A binder for this site on a 2'-5' RNA ligase family protein from Streptomycetaceae has to fit a surface made largely of loops, where aromatic rings and prolines lie among charged side chains and exposed backbone. It must cover the nonpolar patches without leaving their polar neighbours short of partners.

Target sequence: MRRSADGVVRAEADRDGIAGLAGVPGQRGGTVTIGVSLAVPDPWAAQIQDARAGYGDPLARAVATHVTLLPPTEVPAERLGAVGRQLADAARRHRPFRVLLRGSDSFRPVSPVVFVRLDEGARECRMLEASVRSGLLARELAFPYHPHVTVAQAVDEAVLDRAQREFRDFRADFTVPGFCLYRFGEDRVWRPELHLAFGAAEA

Starting binder, a helical miniprotein of 81 residues: MEVFKKMEKEAKKMKNGSKKELEKFLLAMAVVMDNVYMYSPEEKKEAKKHLIKIFKELMKNRNDELKELLRKTLKRMLKKL

In silico complex, binder last:
Amino acid sequence: MRRSADGVVRAEADRDGIAGLAGVPGQRGGTVTIGVSLAVPDPWAAQIQDARAGYGDPLARAVATHVTLLPPTEVPAERLGAVGRQLADAARRHRPFRVLLRGSDSFRPVSPVVFVRLDEGARECRMLEASVRSGLLARELAFPYHPHVTVAQAVDEAVLDRAQREFRDFRADFTVPGFCLYRFGEDRVWRPELHLAFGAAEA
Amino acid sequence: MEVFKKMEKEAKKMKNGSKKELEKFLLAMAVVMDNVYMYSPEEKKEAKKHLIKIFKELMKNRNDELKELLRKTLKRMLKKL
């Protein structure tokens, strides 16, 4: 029993949620806030999520461990189904790829964030981000896309120093099979709505 | 609010920063901007005021190439607010 609606556990999203994406009648004229991310798999996701909670990261119970592809974006509720179909089509144009998370870095002093770097998979993330940022999700980037995995944010400098030190030798090595559409809830928790698998590598 | 006030303070220190240091500053700002969706309309208005002040500071003592980079970046970040 690993599924939780509060977003603390990074279980697989319920694919039956597609009906909720396909233009729910009661949401006409409103917007929903979505995000698109690569999930970090267990056991590393659990390790990072637990560390974030221990550091006091205010988002530790609101957002699962991830690499962002599309930051929080408002979309008309009636277009959510079409967005999902567009993302599925984009996913089929990409193949599973290796991600190597290795070592820590920080956006300080400008941003109170410590993250782990992608030693492998960053180029593939950039290509994927560009595919996601198209059509109904087209937008101008304020600055070039930088894939990373946040491990601590919005906490005291001493805690950020500790996080950077503790993740200095961190290593996670995995293959990413797809990405996920997340929806921001009224309770301010991000929940997975749709899993989008990459195309098969069998050519 | 607090993060924007800190960014303004840090921007004042950047007047002699290299292009590489400036680009790192802008990357970190972009990460901050990913979180503004949670702001109230009043907080967004205040953040906009800080953002303009930040970019005025970052543009000091820059060549035309860097000033243009900064103008484009500001325009794009303002769209998030």

Binder helix 2 runs across the site, from target F143 past F107 to W190. Helix 1 meets the target loop around P109, and helix 4 meets the target loop around A142. All structures and effects on binding described here are computed predictions, not laboratory measurements. Each mutant is compared with the parent sequence, the best design so far, and its swaps are kept only if it outperforms that parent.

## Mutant 1

L27W/A28I is predicted to bind far worse. Both enlarged residues keep their target partners: F107, F143 and H146 for position 27, and F107 and V110 for position 28. Elsewhere, binder V32 loses target S111, and binder R76 loses target L141 and A142. The extra bulk may push the binder out of position, though neither swap can be singled out.

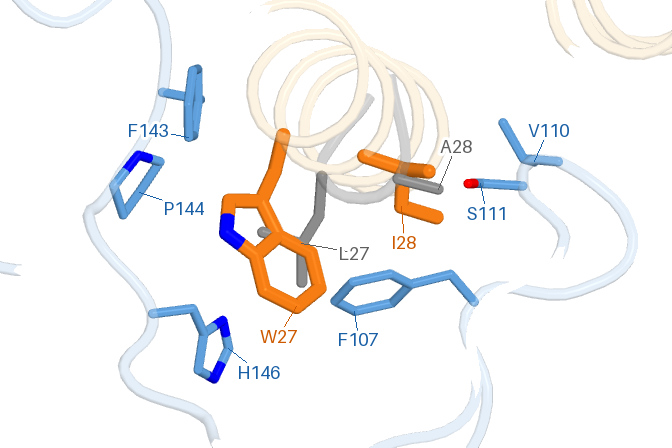
L27W/A28I near target F107, V110, F143 and H146, with old side chains gray, new ones orange and target residues blue. These views use one predicted model apiece and draw its polar contacts as dashes; the description keeps to bonds found in a majority of the models.

## Mutant 2

K6N/E10M/M38E is a poorer predicted binder. Binder N6 hydrogen-bonds to the backbone of target P109 but lacks lysine's salt bridge to target E157. Position 10 stays against that proline, while position 38 moves from target R188 to F184. The lost charge pair is one plausible cost.

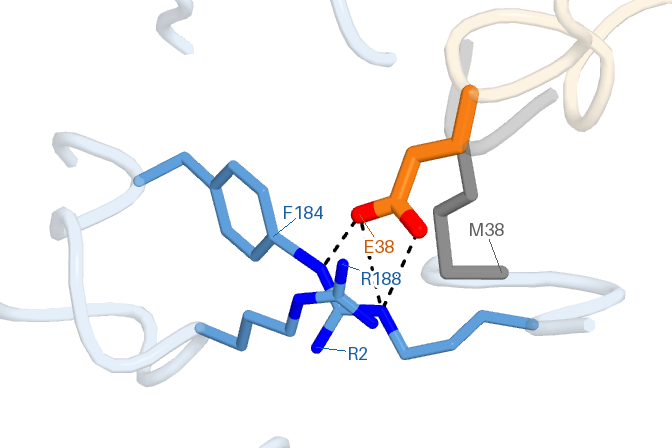
M38E with target F184 and R188.

## Mutant 3

K24R/M38L/K75R is expected to enhance affinity and becomes the parent sequence. Where binder M38 rested against target R188, L38 hydrogen-bonds to it through the backbone. Binder R24 grazes target D105 and S106, and R75, like both replaced lysines, has no steady partner. These modest changes do not reveal which swap helps.

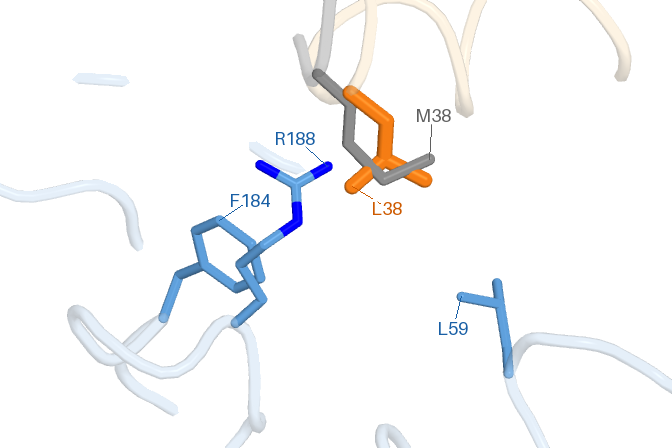
M38L with target L59, F184 and R188.

## Mutant 4

L26V/A28Y/L38Q is far inferior by the score, and the binder can no longer be placed reliably. In the parent, binder L26 meets target F143, L38 bonds to target R188, and A28 lies against target F107 and V110. A tyrosine ring may not fit where alanine's methyl group sat, but there are no dependable new contacts to confirm this.

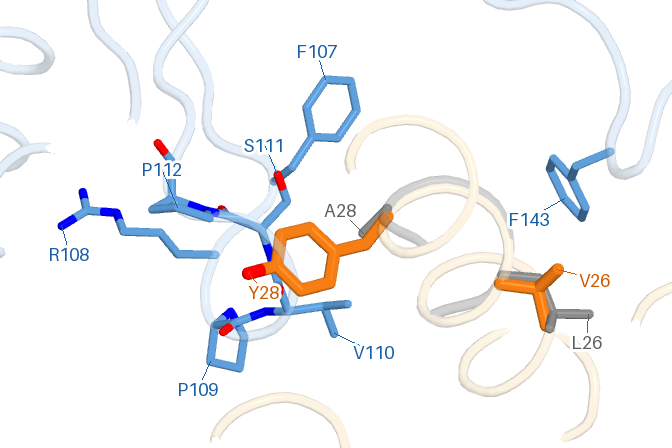
A28Y and L26V laid onto the parent's pose, near target F107, V110 and F143.

## Mutant 5

With K6R/L22I/D34Q the modelled interface improves, and all three swaps are carried forward. Binder R6 keeps the salt bridge to target E157, hydrogen-bonds to the backbone of target P109 and lies against target S111 and P112. Its broad guanidinium group can serve several partners at once, making it a likely, though unproven, source of the gain. Binder Q34 touches target P71 as aspartate did, and position 22 remains off the interface.

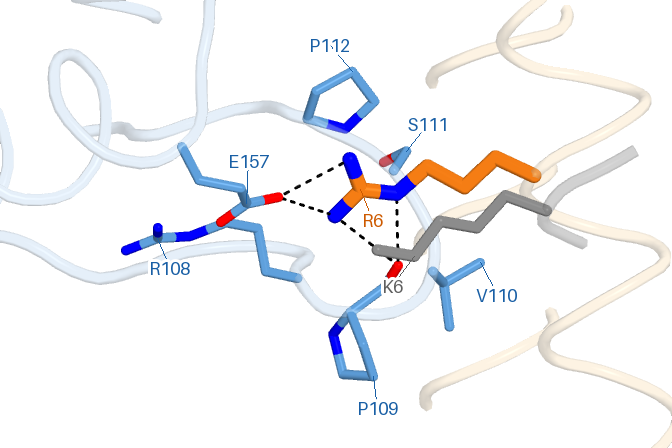
K6R with target P109, S111, P112 and E157.

## Mutant 6

R6V/A30G is expected to reduce affinity. Valine only brushes target P109 and can make neither arginine's salt bridge nor its hydrogen bond. Position 30 still skims target F143, but binder E23 and L26 lose that ring. Glycine may also loosen helix 2, so either swap could contribute.

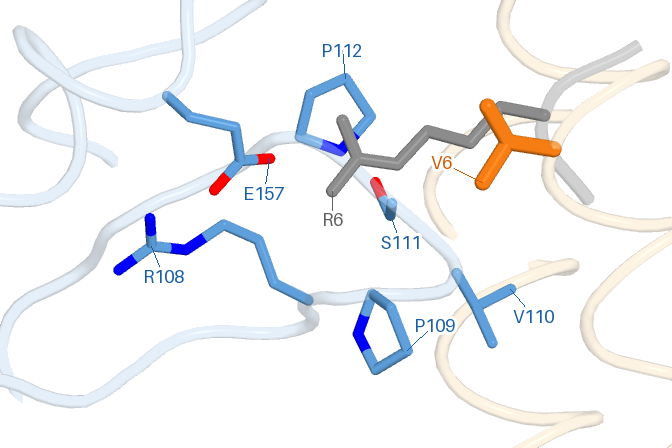
R6V with target P109, S111, P112 and E157.

## Mutant 7

R6Y/Y37M is predicted to bind worse. Binder Y6 leans on target P109 and V110 without arginine's polar links. Binder M37 touches target P72 and E74, giving up tyrosine's packing against target F184 and W190 and its hydrogen bond to the latter. At both positions, packing alone seems a poor substitute for packing combined with polar bonds.

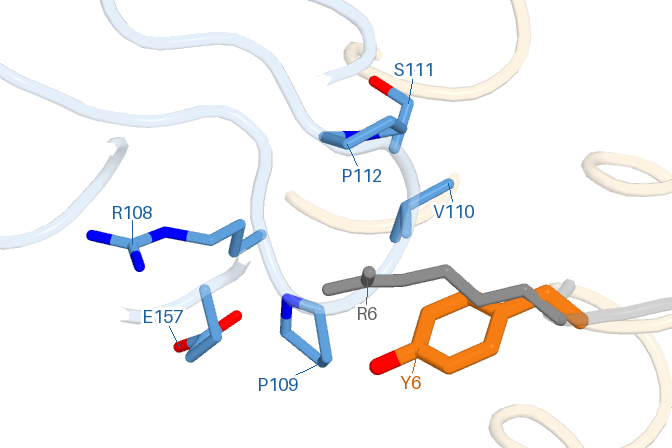
R6Y with target P109, V110 and E157.

## Mutant 8

A30S/Q34D leaves predicted binding about the same, so the parent stands. Binder S30 meets target F143 more fully than alanine did, and D34 still touches target P71. Reversing the earlier D34Q at no evident cost suggests that it was not the main benefit in mutant 5, unless serine compensates here.

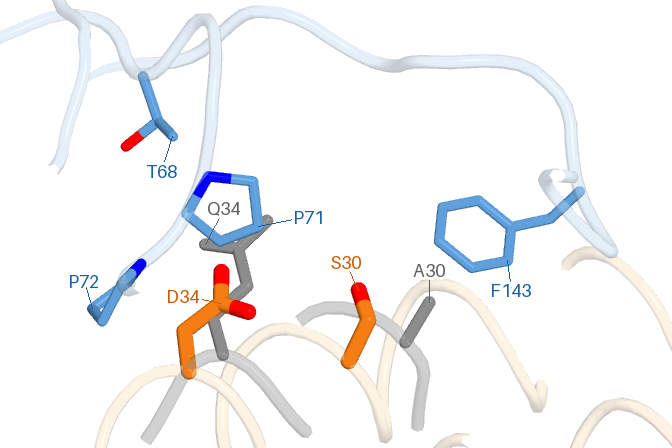
Q34D and A30S with target P71 and F143.

## Mutant 9

With Y37R/L38V/T73R the modelled interface deteriorates sharply. Binder R37 retains only target P72, losing target F184 and W190. Binder V38 keeps leucine's contacts and adds target P72, while R73 gains a hydrogen bond to the backbone of target A142. These additions do not rescue the design, which again points to the missing tyrosine.

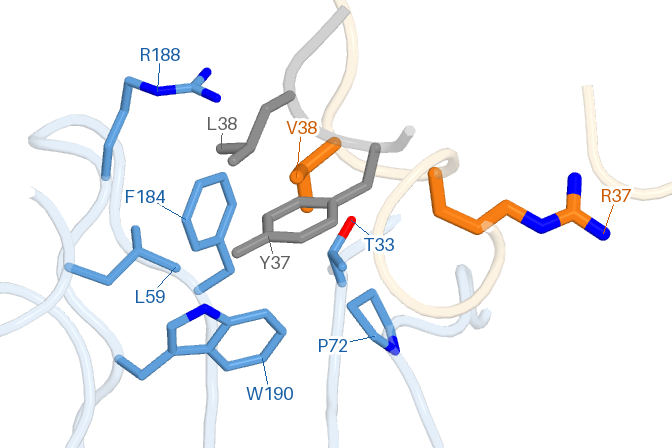
L38V and Y37R with target P72, F184, R188 and W190.

## Mutant 10

R24H/L26K is a far poorer predicted binder. In the current parent, binder R24 forms a salt bridge with target D105 and a hydrogen bond to the backbone of target S106; histidine makes neither. Binder K26 only skims target A142 and F143, whereas leucine sat against the ring. Putting a charge in this nonpolar contact may be costly.

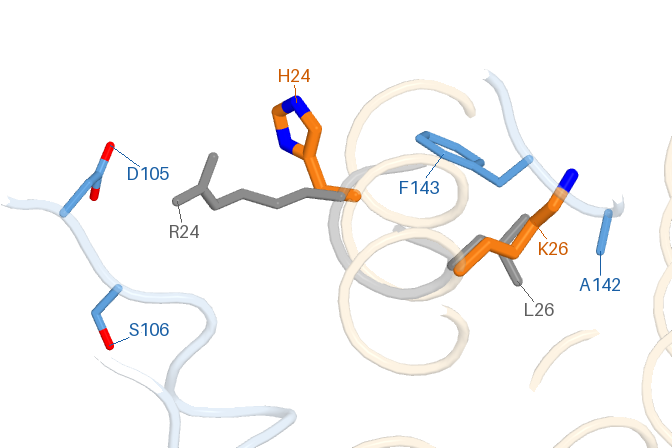
L26K and R24H with target D105, S106, A142 and F143.

## Mutant 11

V32W/D64K is superior by the score and becomes the parent sequence. Binder V32 scarcely reached target S111, whereas W32 spreads over target S111, P112 and V113. Position 64 has no steady target contact before or after. The gain probably comes from the indole covering surface beyond valine's reach, although the change in charge could also matter.

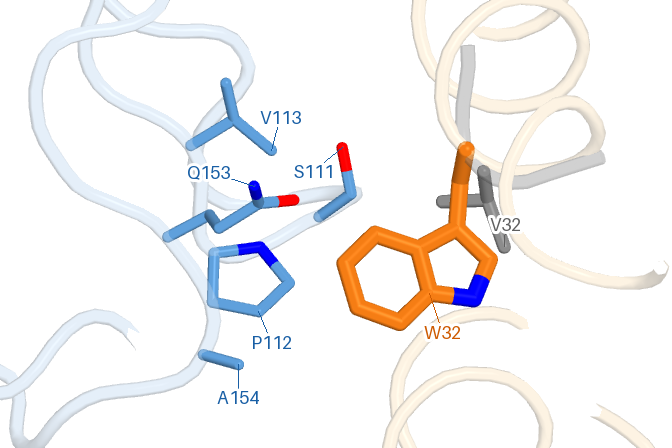
V32W with target S111, P112 and V113.

## Mutant 12

V31T/R75Q is about level by the score and is not kept. Threonine, similar in shape to valine, holds target F107 but loses target H148. Binder Q75 drops the salt bridge that R75 makes with target E140 in this parent. That bridge appears dispensable, perhaps because binder R76 and K79 pair with the same glutamate.

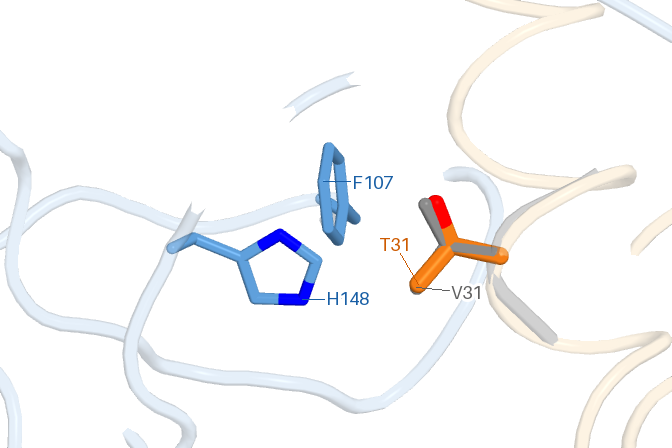
V31T with target F107 and H148.

## Mutant 13

R6V/E10K/L27P is expected to reduce affinity greatly, and no trustworthy arrangement of the complex emerges. The swaps remove the side chains that joined helix 1 to target P109 and E157, along with the leucine nestled among target F107, F143 and H146. Proline also lacks the amide hydrogen needed within a helix, so helix 2 itself may be disrupted.

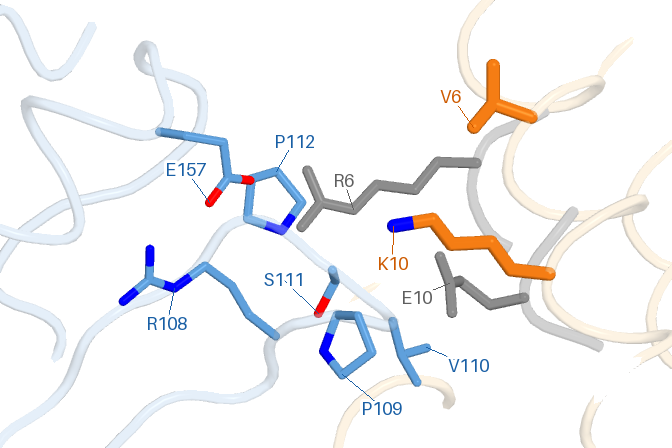
R6V and E10K laid onto the parent's pose, near target P109, P112 and E157.

## Mutant 14

L27F/V31R/K79A is inferior by the score. Binder F27 keeps leucine's partners, R31 gains hydrogen bonds to target H148 and T150, and A79 loses the salt bridge to target E140. The contacts alone do not explain the decline. Stripping water from arginine beside target F107 may cost more than its new bonds repay.

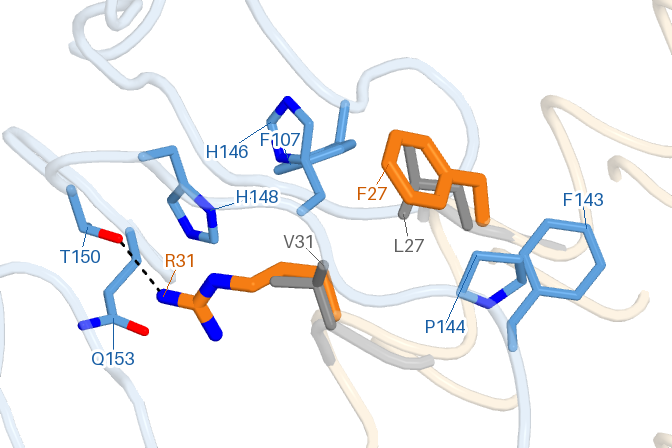
L27F and V31R with target F107, F143, H146, H148 and T150.

## Mutant 15

E8L/R24A/M59K is predicted to bind about as well as the parent, which stays. Binder positions 8 and 59 remain off the interface, and A24 loses both links to target D105 and S106. Those links thus seem optional, making L26K the likelier cause of the drop in mutant 10, though histidine could carry its own penalty.

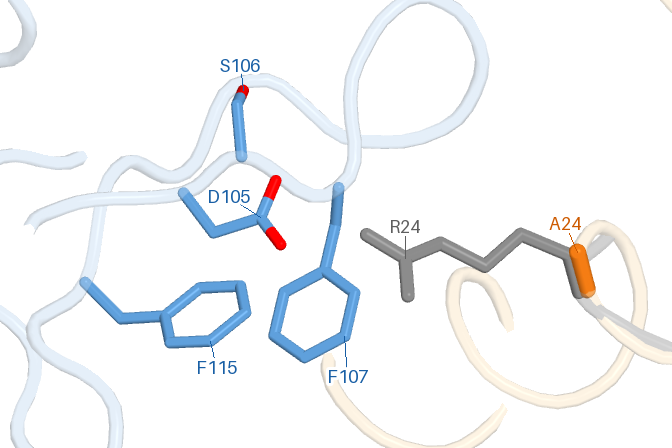
R24A with target D105 and S106.

## Mutant 16

F25M/A28I/R76L leaves expected affinity essentially unchanged and is not adopted. Binder M25 and I28 keep the partners of the residues they replace. Binder L76 still lies against target E140 and A142, without arginine's salt bridge or hydrogen bond. Since isoleucine is tolerated at position 28 here, L27W becomes the stronger suspect in mutant 1.

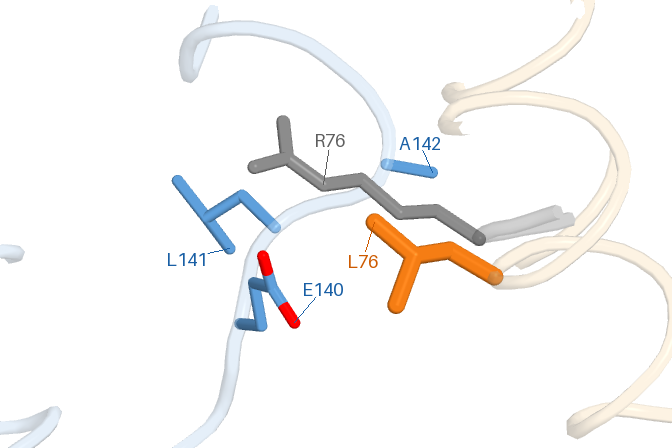
R76L with target E140, L141 and A142.

## Mutant 17

E8L/Q34E/L51V is predicted to bind worse. Binder E34 touches target P71 just as glutamine did, and positions 8 and 51 have no steady target contacts before or after. Binder V3 and R6 both lose target P112, hinting at a shift of helix 1, but the cause is unclear.

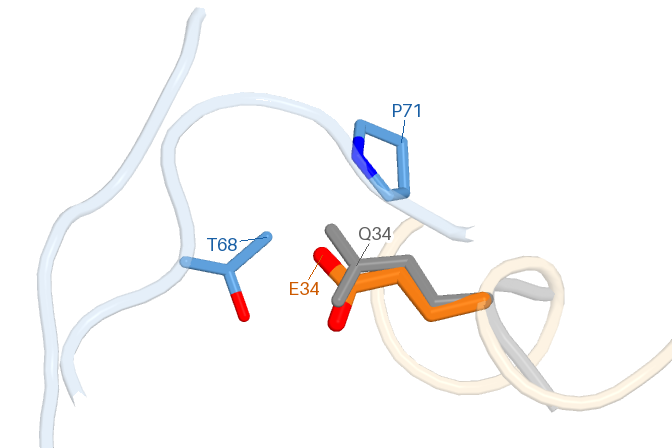
Q34E with target T68 and P71.

## Mutant 18

With E23D/L27F/Y37W the modelled interface deteriorates greatly. Position 23 moves from target F143 to P144, and binder F27 adds target Y145 and H148 to leucine's partners. Binder W37 keeps target P72 but loses target F184 and W190. The swaps are not separated, but an aromatic ring alone seems insufficient at position 37.

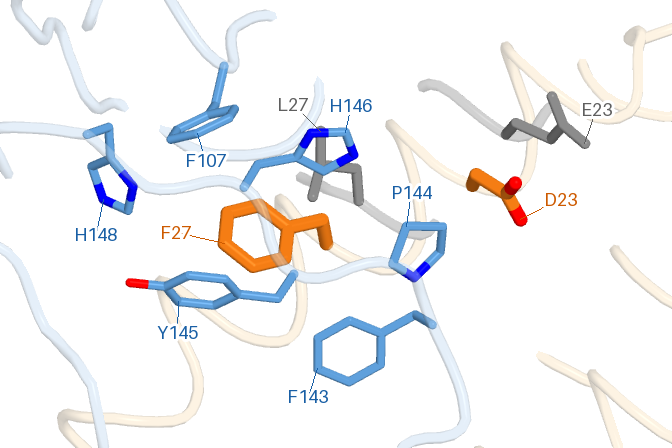
L27F and E23D with target F107, F143, P144, Y145, H146 and H148.

## What the target wants

The best design overall is mutant 11, a far better predicted binder than the start, with a confidently modelled interface. It carries K6R/L22I/K24R/V32W/D34Q/M38L/D64K/K75R.

Final sequence: MEVFKRMEKEAKKMKNGSKKEIERFLLAMAVWMQNVYLYSPEEKKEAKKHLIKIFKELMKNRNKELKELLRKTLRRMLKKL

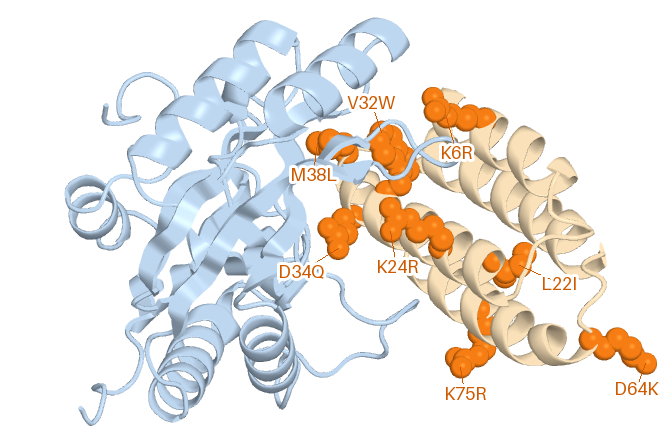
The final complex, with the target pale blue, the binder pale orange and side chains that differ from the start as orange spheres.

Because the swaps come in groups, preferences at single positions are inferences. The predictions favor a largely nonpolar face on binder helix 2: L26 against target F143, L27 among target F107, F143 and H146, and compact side chains at positions 28 and 31 beside target F107. Large rings suit two places, with binder W32 covering target S111 to V113, and binder Y37 fitting against target P72, F184 and W190 while hydrogen-bonding to the last. On helix 1, they favor arginine at position 6, linking target E157 with the backbone of target P109.

The salt bridges from binder positions 24, 75 and 76 appear individually expendable. The changes to avoid, all found in poorer predicted binders, are replacing binder R6 or Y37, placing a positive charge at 26 or 31, putting an aromatic ring at 27 or 28, and introducing proline or glycine into helix 2.